Student: The target is a Fic family protein from Prosthecobacter sp.

Target sequence: MAATDQVGDQVSDQVKALLKCLAKQPLTALACMKKLGLAHRPTFRKNYLQPALDAGLIERTLPDKPNSSLQKYRHSAKP

Starting antibody Fv: VH: EVQLQQSGPELVKPGASVKMSCKASGYIFELFPHHWVKQKPGQGLEWIGYIYPFFDETKYNEKFKGKATLTSDKSSSTAYMELSSLASEDSAVYYCARLSVPKGSDYWGQGTLVTVSA VL: NIMMTQSPSSLAVSAGEKVTMSCKSSQSLYSGSRERNSLAWYQQKPGQSPKLLIYWRSNRYSGVPDRFTGSGSGTDFTLTISSVQAEDLAVYYCHQNYETVTFGGGTKLEIK

The two are predicted to dock like this:
Amino acid sequence: MAATDQVGDQVSDQVKALLKCLAKQPLTALACMKKLGLAHRPTFRKNYLQPALDAGLIERTLPDKPNSSLQKYRHSAKP
Amino acid sequence: EVQLQQSGPELVKPGASVKMSCKASGYIFELFPHHWVKQKPGQGLEWIGYIYPFFDETKYNEKFKGKATLTSDKSSSTAYMELSSLASEDSAVYYCARLSVPKGSDYWGQGTLVTVSA
Amino acid sequence: NIMMTQSPSSLAVSAGEKVTMSCKSSQSLYSGSRERNSLAWYQQKPGQSPKLLIYWRSNRYSGVPDRFTGSGSGTDFTLTISSVQAEDLAVYYCHQNYETVTFGGGTKLEIK
């Protein structure tokens, strides 16, 4: 997915919470879910992960292996 | 449409300070770091630092600590840079930029010309 | 600090010719956690702001013609323009963001 600016000037509180989880280091989806208190993977993917990816705010650490169990996510814009 | 609109040129005397602005539109300002880059006439690009408003985080090139101060105003989607104790070597064009590192959209302002003249 | 050294400082070629330019970093730009090189190339035409050409060593930015190719490994990186066009008159900068940000000194490309 190409990084794009969001339509409108809103980002959900869920996406902001995910960004805060990733402040210090890349994390797996499971680690993010634990920090967010979520047990339901489809809810995490739909309301947190995919919107953050679509907004270009986070990125995959293994972009060539999108389904890897080793996949982690990080802030796209931090050096 | 993403835009970074910078404030107009500044003509200042040695020893003074100047504060320039960079107004962002077309994206959620606070969620991206905003970089500042110096370019003296006919010379290369030199990174000054960034401000990341969501995290209240700044980082500076050591060369510019004490010279540049980066701030922002989330409500107006504006980044600011103040340069202090101006001298002739501070005469340059100063760009603000949302750099796409790693991947993503890369946006640059038009630059602010600062001229320090005795 | 990561030093970025570009060469040559300038060159002139005829339209249609192939050009290469070099960027060397003082340390590896490969990020194991990102699994890529934190190296980009920028183009700055006279009187304009810089524009991104290549990110992560070899990925062309949106809208960049395929005559621009980034390559390299370790600390040695190359930008290649396979058939130079008149509009390619610019200064080209390499850029690292592995640790902070550093630009190279630039390579000025002129068209004869």

Tutor: All structures and outcomes here are computed predictions about the binding interface, not measurements.

Student: Numbering sequentially along the binder's heavy (HC) and light (LC) chains, what comes of HC I to F at position 28, HC L to K at 31 and LC R to Y at 34?

Tutor: This variant is predicted to bind worse. In the parent sequence, HC I28 and L31 share target V11, while LC R34 hydrogen-bonds to the target backbone at K78 and P79. Lysine seems ill-suited to a hydrophobic patch, but the variant's placement is too uncertain to tell.

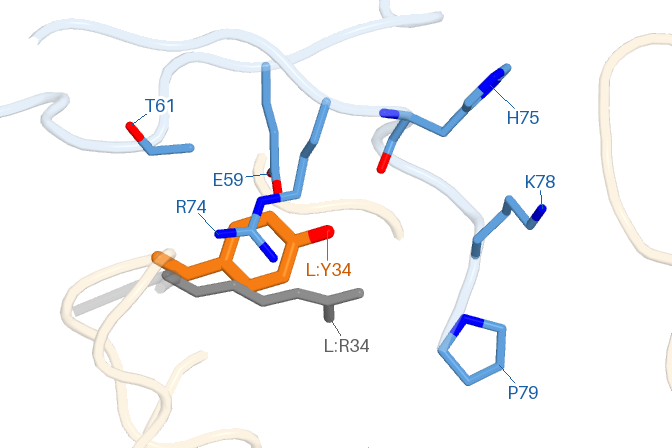
LC R34Y overlaid on the parent's pose near target R74, K78 and P79, with the old side chain gray, the new orange and the target blue. Throughout, dashed lines are the polar contacts of just the one model drawn; the text goes by what most predictions agree on, which may be fewer bonds.

Student: And HC G to F at position 26, HC K to E at 103 and LC R to T at 34?

Tutor: Predicted binding is reduced, with no reliable pose. HC G26 and K103 only graze the target, so the likelier cost is short threonine missing the backbone that LC R34 reaches.

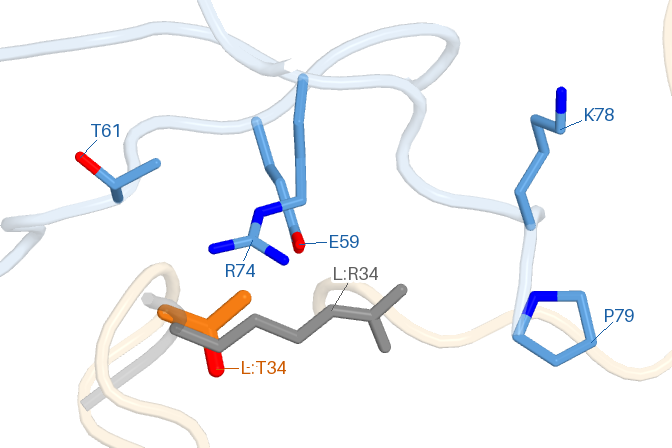
LC R34T overlaid on the parent's pose near target R74, K78 and P79.

Student: What about HC F to I at position 55 and HC K to R at 103?

Tutor: The pair comes out far ahead in the prediction and becomes the parent sequence. HC I55 keeps target A23 and trades H75 for K78, while HC Y52 gains a hydrogen bond to H75, perhaps because the smaller neighbor leaves room. HC R103 makes only light contacts, and HC E30 loses its salt bridge to target K16. Neither substitution can take sole credit.

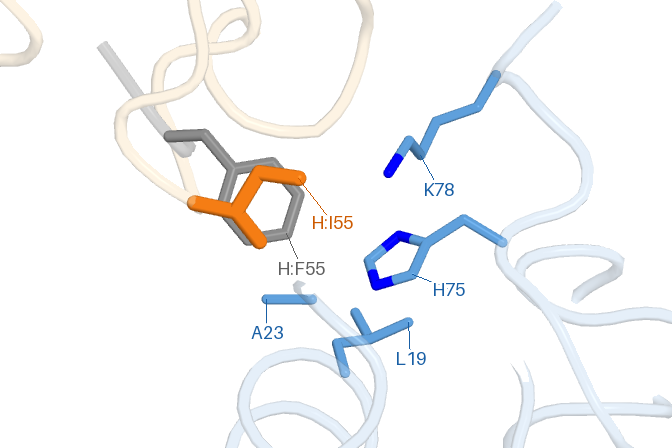
HC F55I with target A23, H75 and K78.

Student: HC Y to W at position 52, HC F to L at 54 and LC E to N at 99?

Tutor: Predicted binding is greatly reduced. Tryptophan still lies against target H75 but loses tyrosine's hydrogen bond. Leucine gives up target K16 and the backbone hydrogen bond to K20, suggesting that the ring covers this helix better. LC E99 has little contact to lose.

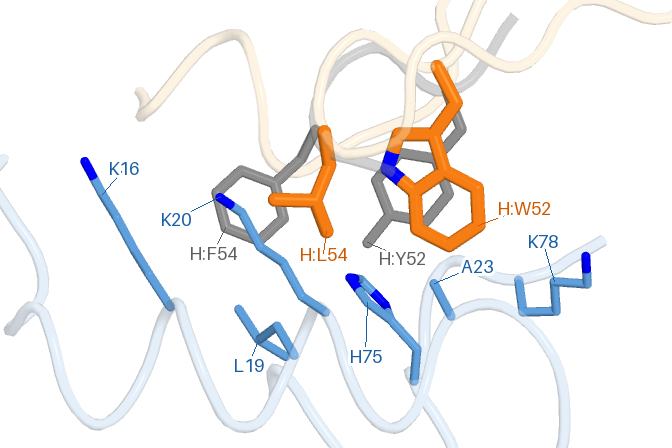
HC F54L and Y52W with target K16, L19, K20 and H75.

Student: How about HC L to N at position 31, LC R to H at 34 and LC N to E at 97?

Tutor: By the model, it is much less likely to bind, and its position is unresolved. Asparagine may be too polar for target L57, and histidine is unlikely to replace the salt bridge LC R34 now makes with target E59.

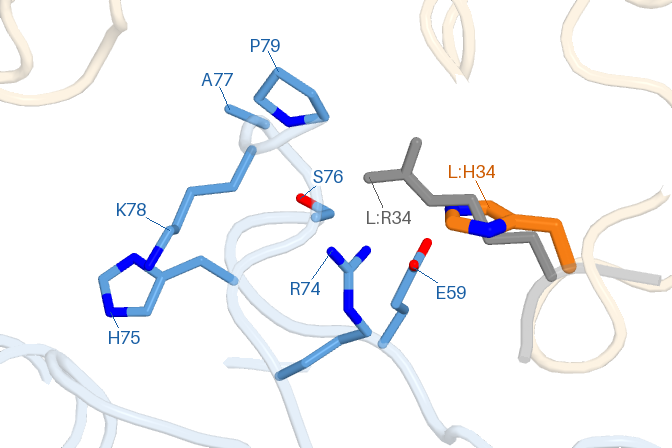
LC R34H overlaid on the parent's pose near target E59, S76 and K78.

Student: HC I to V at position 55 with HC Y to R at 107?

Tutor: That comes out behind in the prediction. Valine keeps target A23 but falls short of K78. Arginine turns a hydrogen bond to target D5 into a salt bridge, possibly of little value since HC R98 already pairs with that charge.

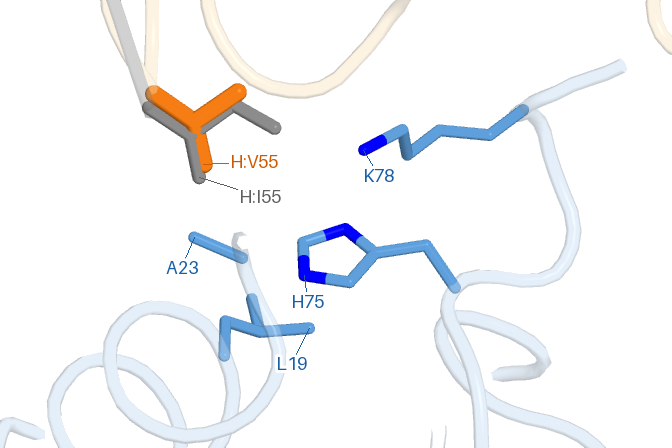
HC I55V with target A23 and K78.

Student: HC L to W at position 31 and HC Y to F at 50?

Tutor: It is predicted to bind much worse. Tryptophan spreads from target L57 to G8, V11 and L19, and phenylalanine keeps P79. Yet HC Y107 loses its hydrogen bond to target D5 and HC I55 leaves K78, so the bulk may shift the binder.

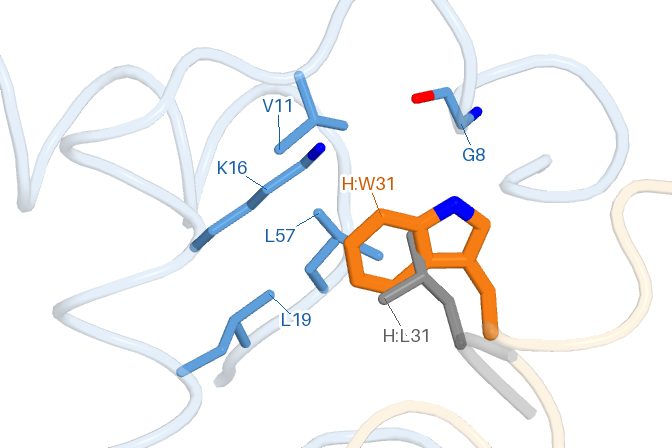
HC L31W with target G8, V11, L19 and L57.

Student: What happens with HC Y to T at position 50 and HC R to P at 98?

Tutor: Predicted binding falls sharply, and no pose is trustworthy. The substitutions remove the ring against target P79 and the charge paired with D5. Proline might also distort the base of the loop.

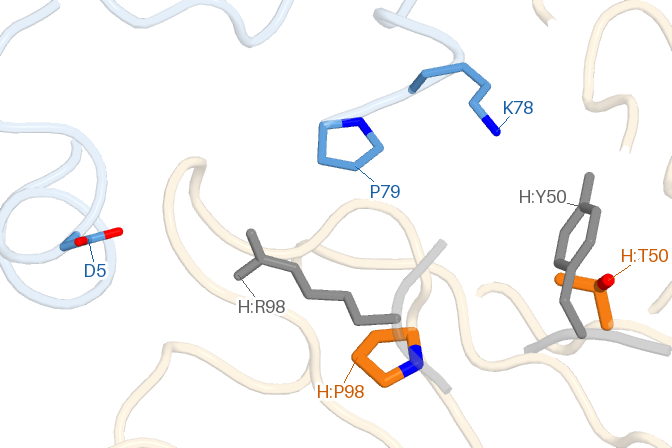
HC Y50T and R98P with target D5 and P79.

Student: HC E to V at position 57 and LC S to L at 33?

Tutor: They come out far behind in the prediction. Valine cannot keep the salt bridge to target K78. Leucine makes firmer contact than serine, but with charged target E59, probably poor compensation.

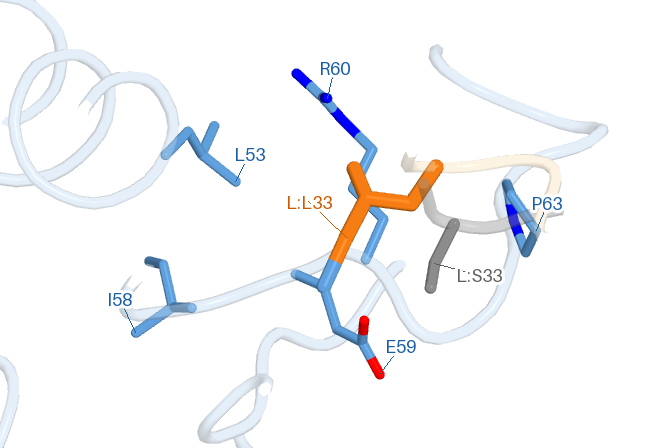
LC S33L near target E59 and R60, with the parent overlaid on the variant's pose.

Student: HC I to V at position 28, HC Y to F at 50 and LC N to S at 97?

Tutor: The model makes this less likely to bind. Shorter valine loosens the contact with target G8, a possible cause. The other two positions meet target P79 much as before.

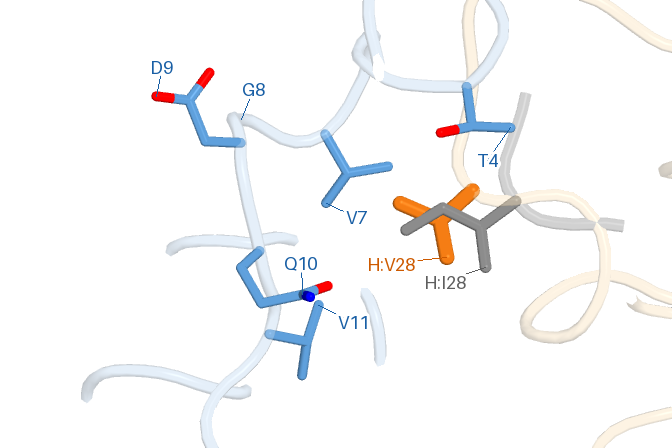
HC I28V with target G8, D9 and V11.

Student: And HC G to N at position 104, LC S to A at 33 and LC E to S at 35?

Tutor: Predicted binding is improved, making this the parent sequence. HC N104 hydrogen-bonds to target T4, where glycine had no steady contact. LC S35 gives up contact with target P63, but removes a negative charge near D64 and bonds to the T61 backbone. Either could help, while LC A33 remains peripheral.

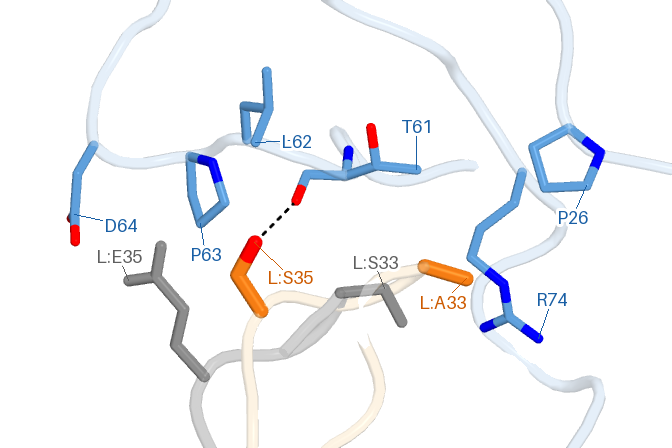
LC E35S and S33A with target T61, P63 and D64.

Student: HC R to Y at position 98 and LC G to E at 32?

Tutor: This is predicted to bind far worse. Tyrosine merely brushes target D5, where arginine forms a salt bridge. LC position 32 only skims target T61 either way, so the lost charge pair is the likelier cause.

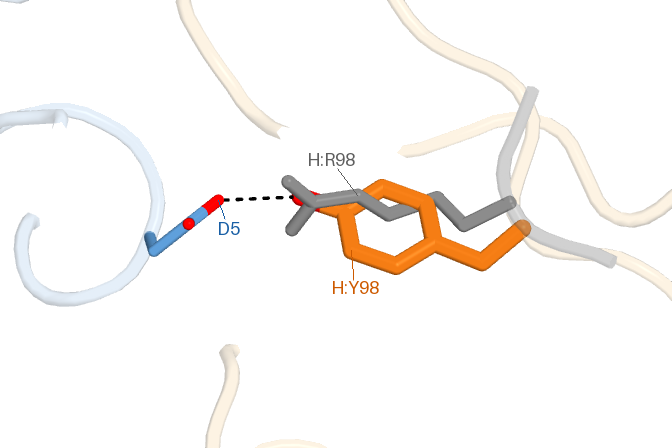
HC R98Y with target D5.

Student: What about HC I to K at position 28, F to L at 32 and R to N at 98?

Tutor: Predicted binding is heavily reduced. The three lose their holds on target V11, L57 and D5, respectively. Hydrophobic contact and a charge pair vanish together, and a new salt bridge from LC R36 to target E59 apparently cannot compensate.

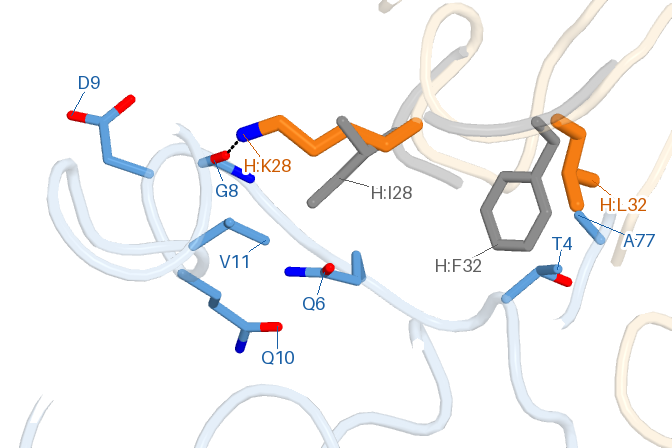
HC I28K and F32L with target T4, G8, V11 and A77.

Student: HC V to T at position 101, LC R to Y at 34 and LC N to V at 97?

Tutor: It comes out behind in the prediction. Threonine keeps valine's contacts with target S76 and A77. Tyrosine hydrogen-bonds to target E59 and R74, but the salt bridge and the bond to the K78 backbone disappear. LC S35 also releases target T61, and LC V97 loosens from P79.

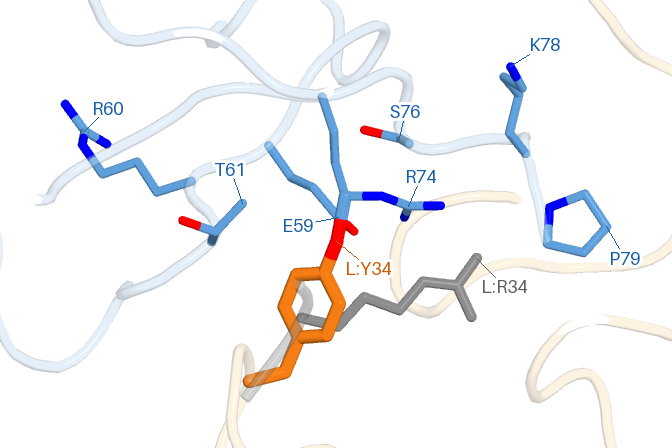
LC R34Y with target E59, T61, R74 and K78.

Student: HC V to N at position 101, LC A to D at 33 and LC Y to I at 98?

Tutor: This is predicted to bind better and is carried forward. Asparagine adds a hydrogen bond to the target S76 backbone, which valine's side chain cannot make. That is a plausible, unisolated cause, since LC D33 only grazes target R74 and its surroundings, and LC I98 has no steady contact.

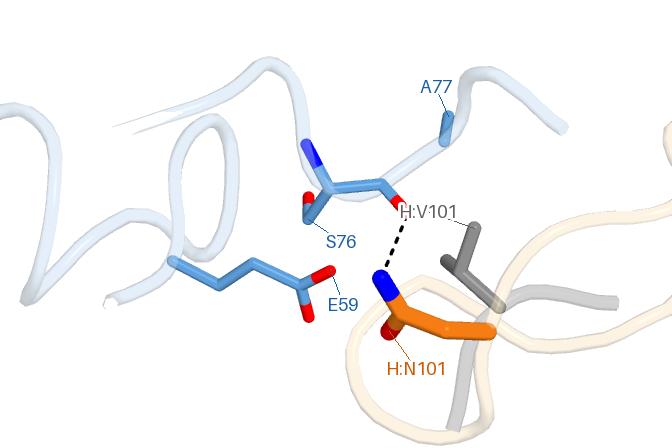
HC V101N with target S76 and A77.

Student: HC Y to F at position 52, E to D at 57 and Y to G at 107?

Tutor: By the model, binding is far less likely. Aspartate preserves the salt bridge to target K78, but phenylalanine loses the hydrogen bond to H75 and glycine abandons D5. Both tyrosines may therefore matter for their hydroxyls as well as their rings.

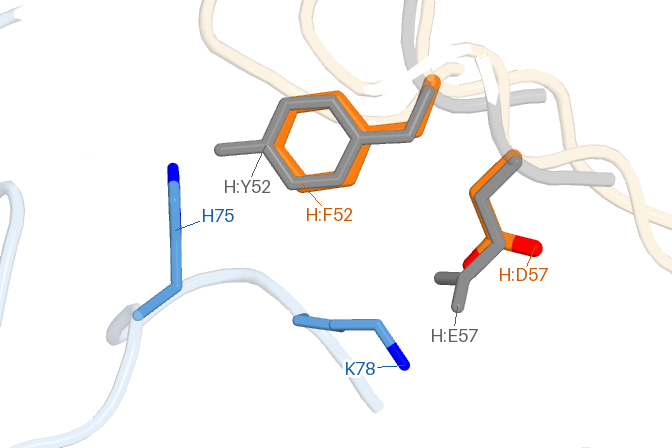
HC Y52F and E57D with target H75 and K78.

Student: LC R to Y at position 34 with LC N to F at 97?

Tutor: The prediction puts it far behind. Tyrosine again trades the target E59 salt bridge and K78 backbone bond for hydrogen bonds to E59 and R74, and LC S35 loses T61. Phenylalanine hardly reaches target P79. The contacts do not explain why this drop is steeper than with the previous tyrosine variant.

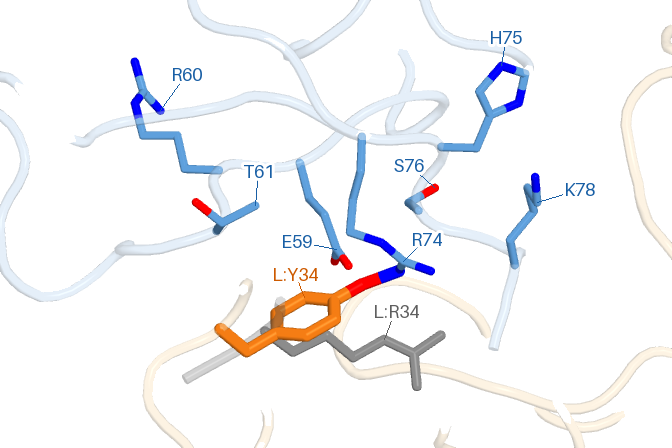
LC R34Y with target E59, T61, R74 and K78.

Student: HC P to K at position 33 and LC S to D at 35?

Tutor: Predicted binding is much reduced, with no dependable placement. Lysine may crowd target A77, where compact proline sits, and aspartate restores a negative charge that could repel target D64.

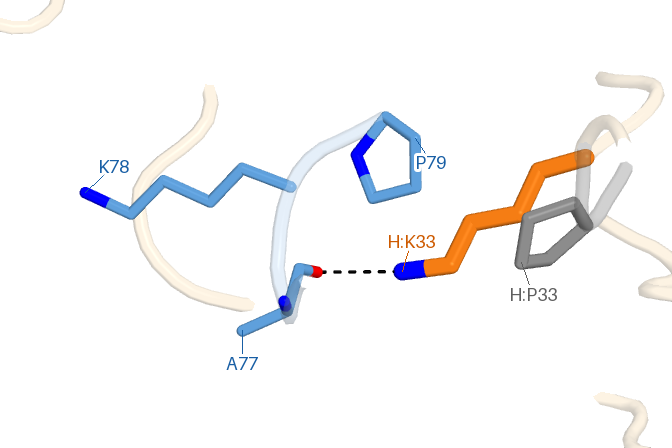
HC P33K with target A77, K78 and P79.

Student: Which design is best overall, and what does this target want?

Tutor: The one combining HC I55, N101, R103 and N104 with LC D33, S35 and I98. It is predicted to bind far better than the start, with a confidently modelled interface.

Final sequence: VH: EVQLQQSGPELVKPGASVKMSCKASGYIFELFPHHWVKQKPGQGLEWIGYIYPFIDETKYNEKFKGKATLTSDKSSSTAYMELSSLASEDSAVYYCARLSNPRNSDYWGQGTLVTVSA VL: NIMMTQSPSSLAVSAGEKVTMSCKSSQSLYSGDRSRNSLAWYQQKPGQSPKLLIYWRSNRYSGVPDRFTGSGSGTDFTLTISSVQAEDLAVYYCHQNIETVTFGGGTKLEIK

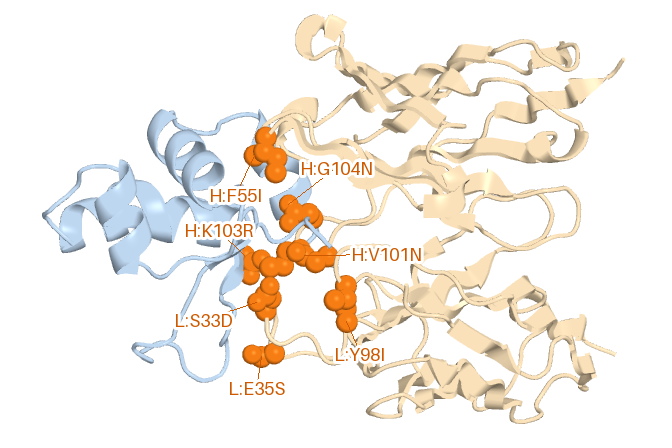
The whole final complex, target pale blue and binder pale orange, with side chains that differ from the start as orange spheres.

Tutor: Substitutions come in groups, so individual preferences are inferences. The predictions favor complementary charges: HC R98 at target D5, HC E57 at K78, and LC R34 at E59, despite nearby R74.

They favor moderate hydrophobic side chains at HC I28 and L31 around target V11 and L57, HC I55 against A23, and compact HC P33 against A77. Rings suit HC F54 on the K16 to K20 helix and HC Y50 on P79, with hydroxyl-bearing HC Y52 and Y107 at target H75 and D5.

Small neutral polar residues supply further hydrogen bonds: HC N101 to target S76, HC N104 to G56 and S76 in the final model, and LC S35 to T61. The predictions disfavor breaking those salt bridges, placing polar or very bulky residues at HC 31, and putting an acid at LC 35.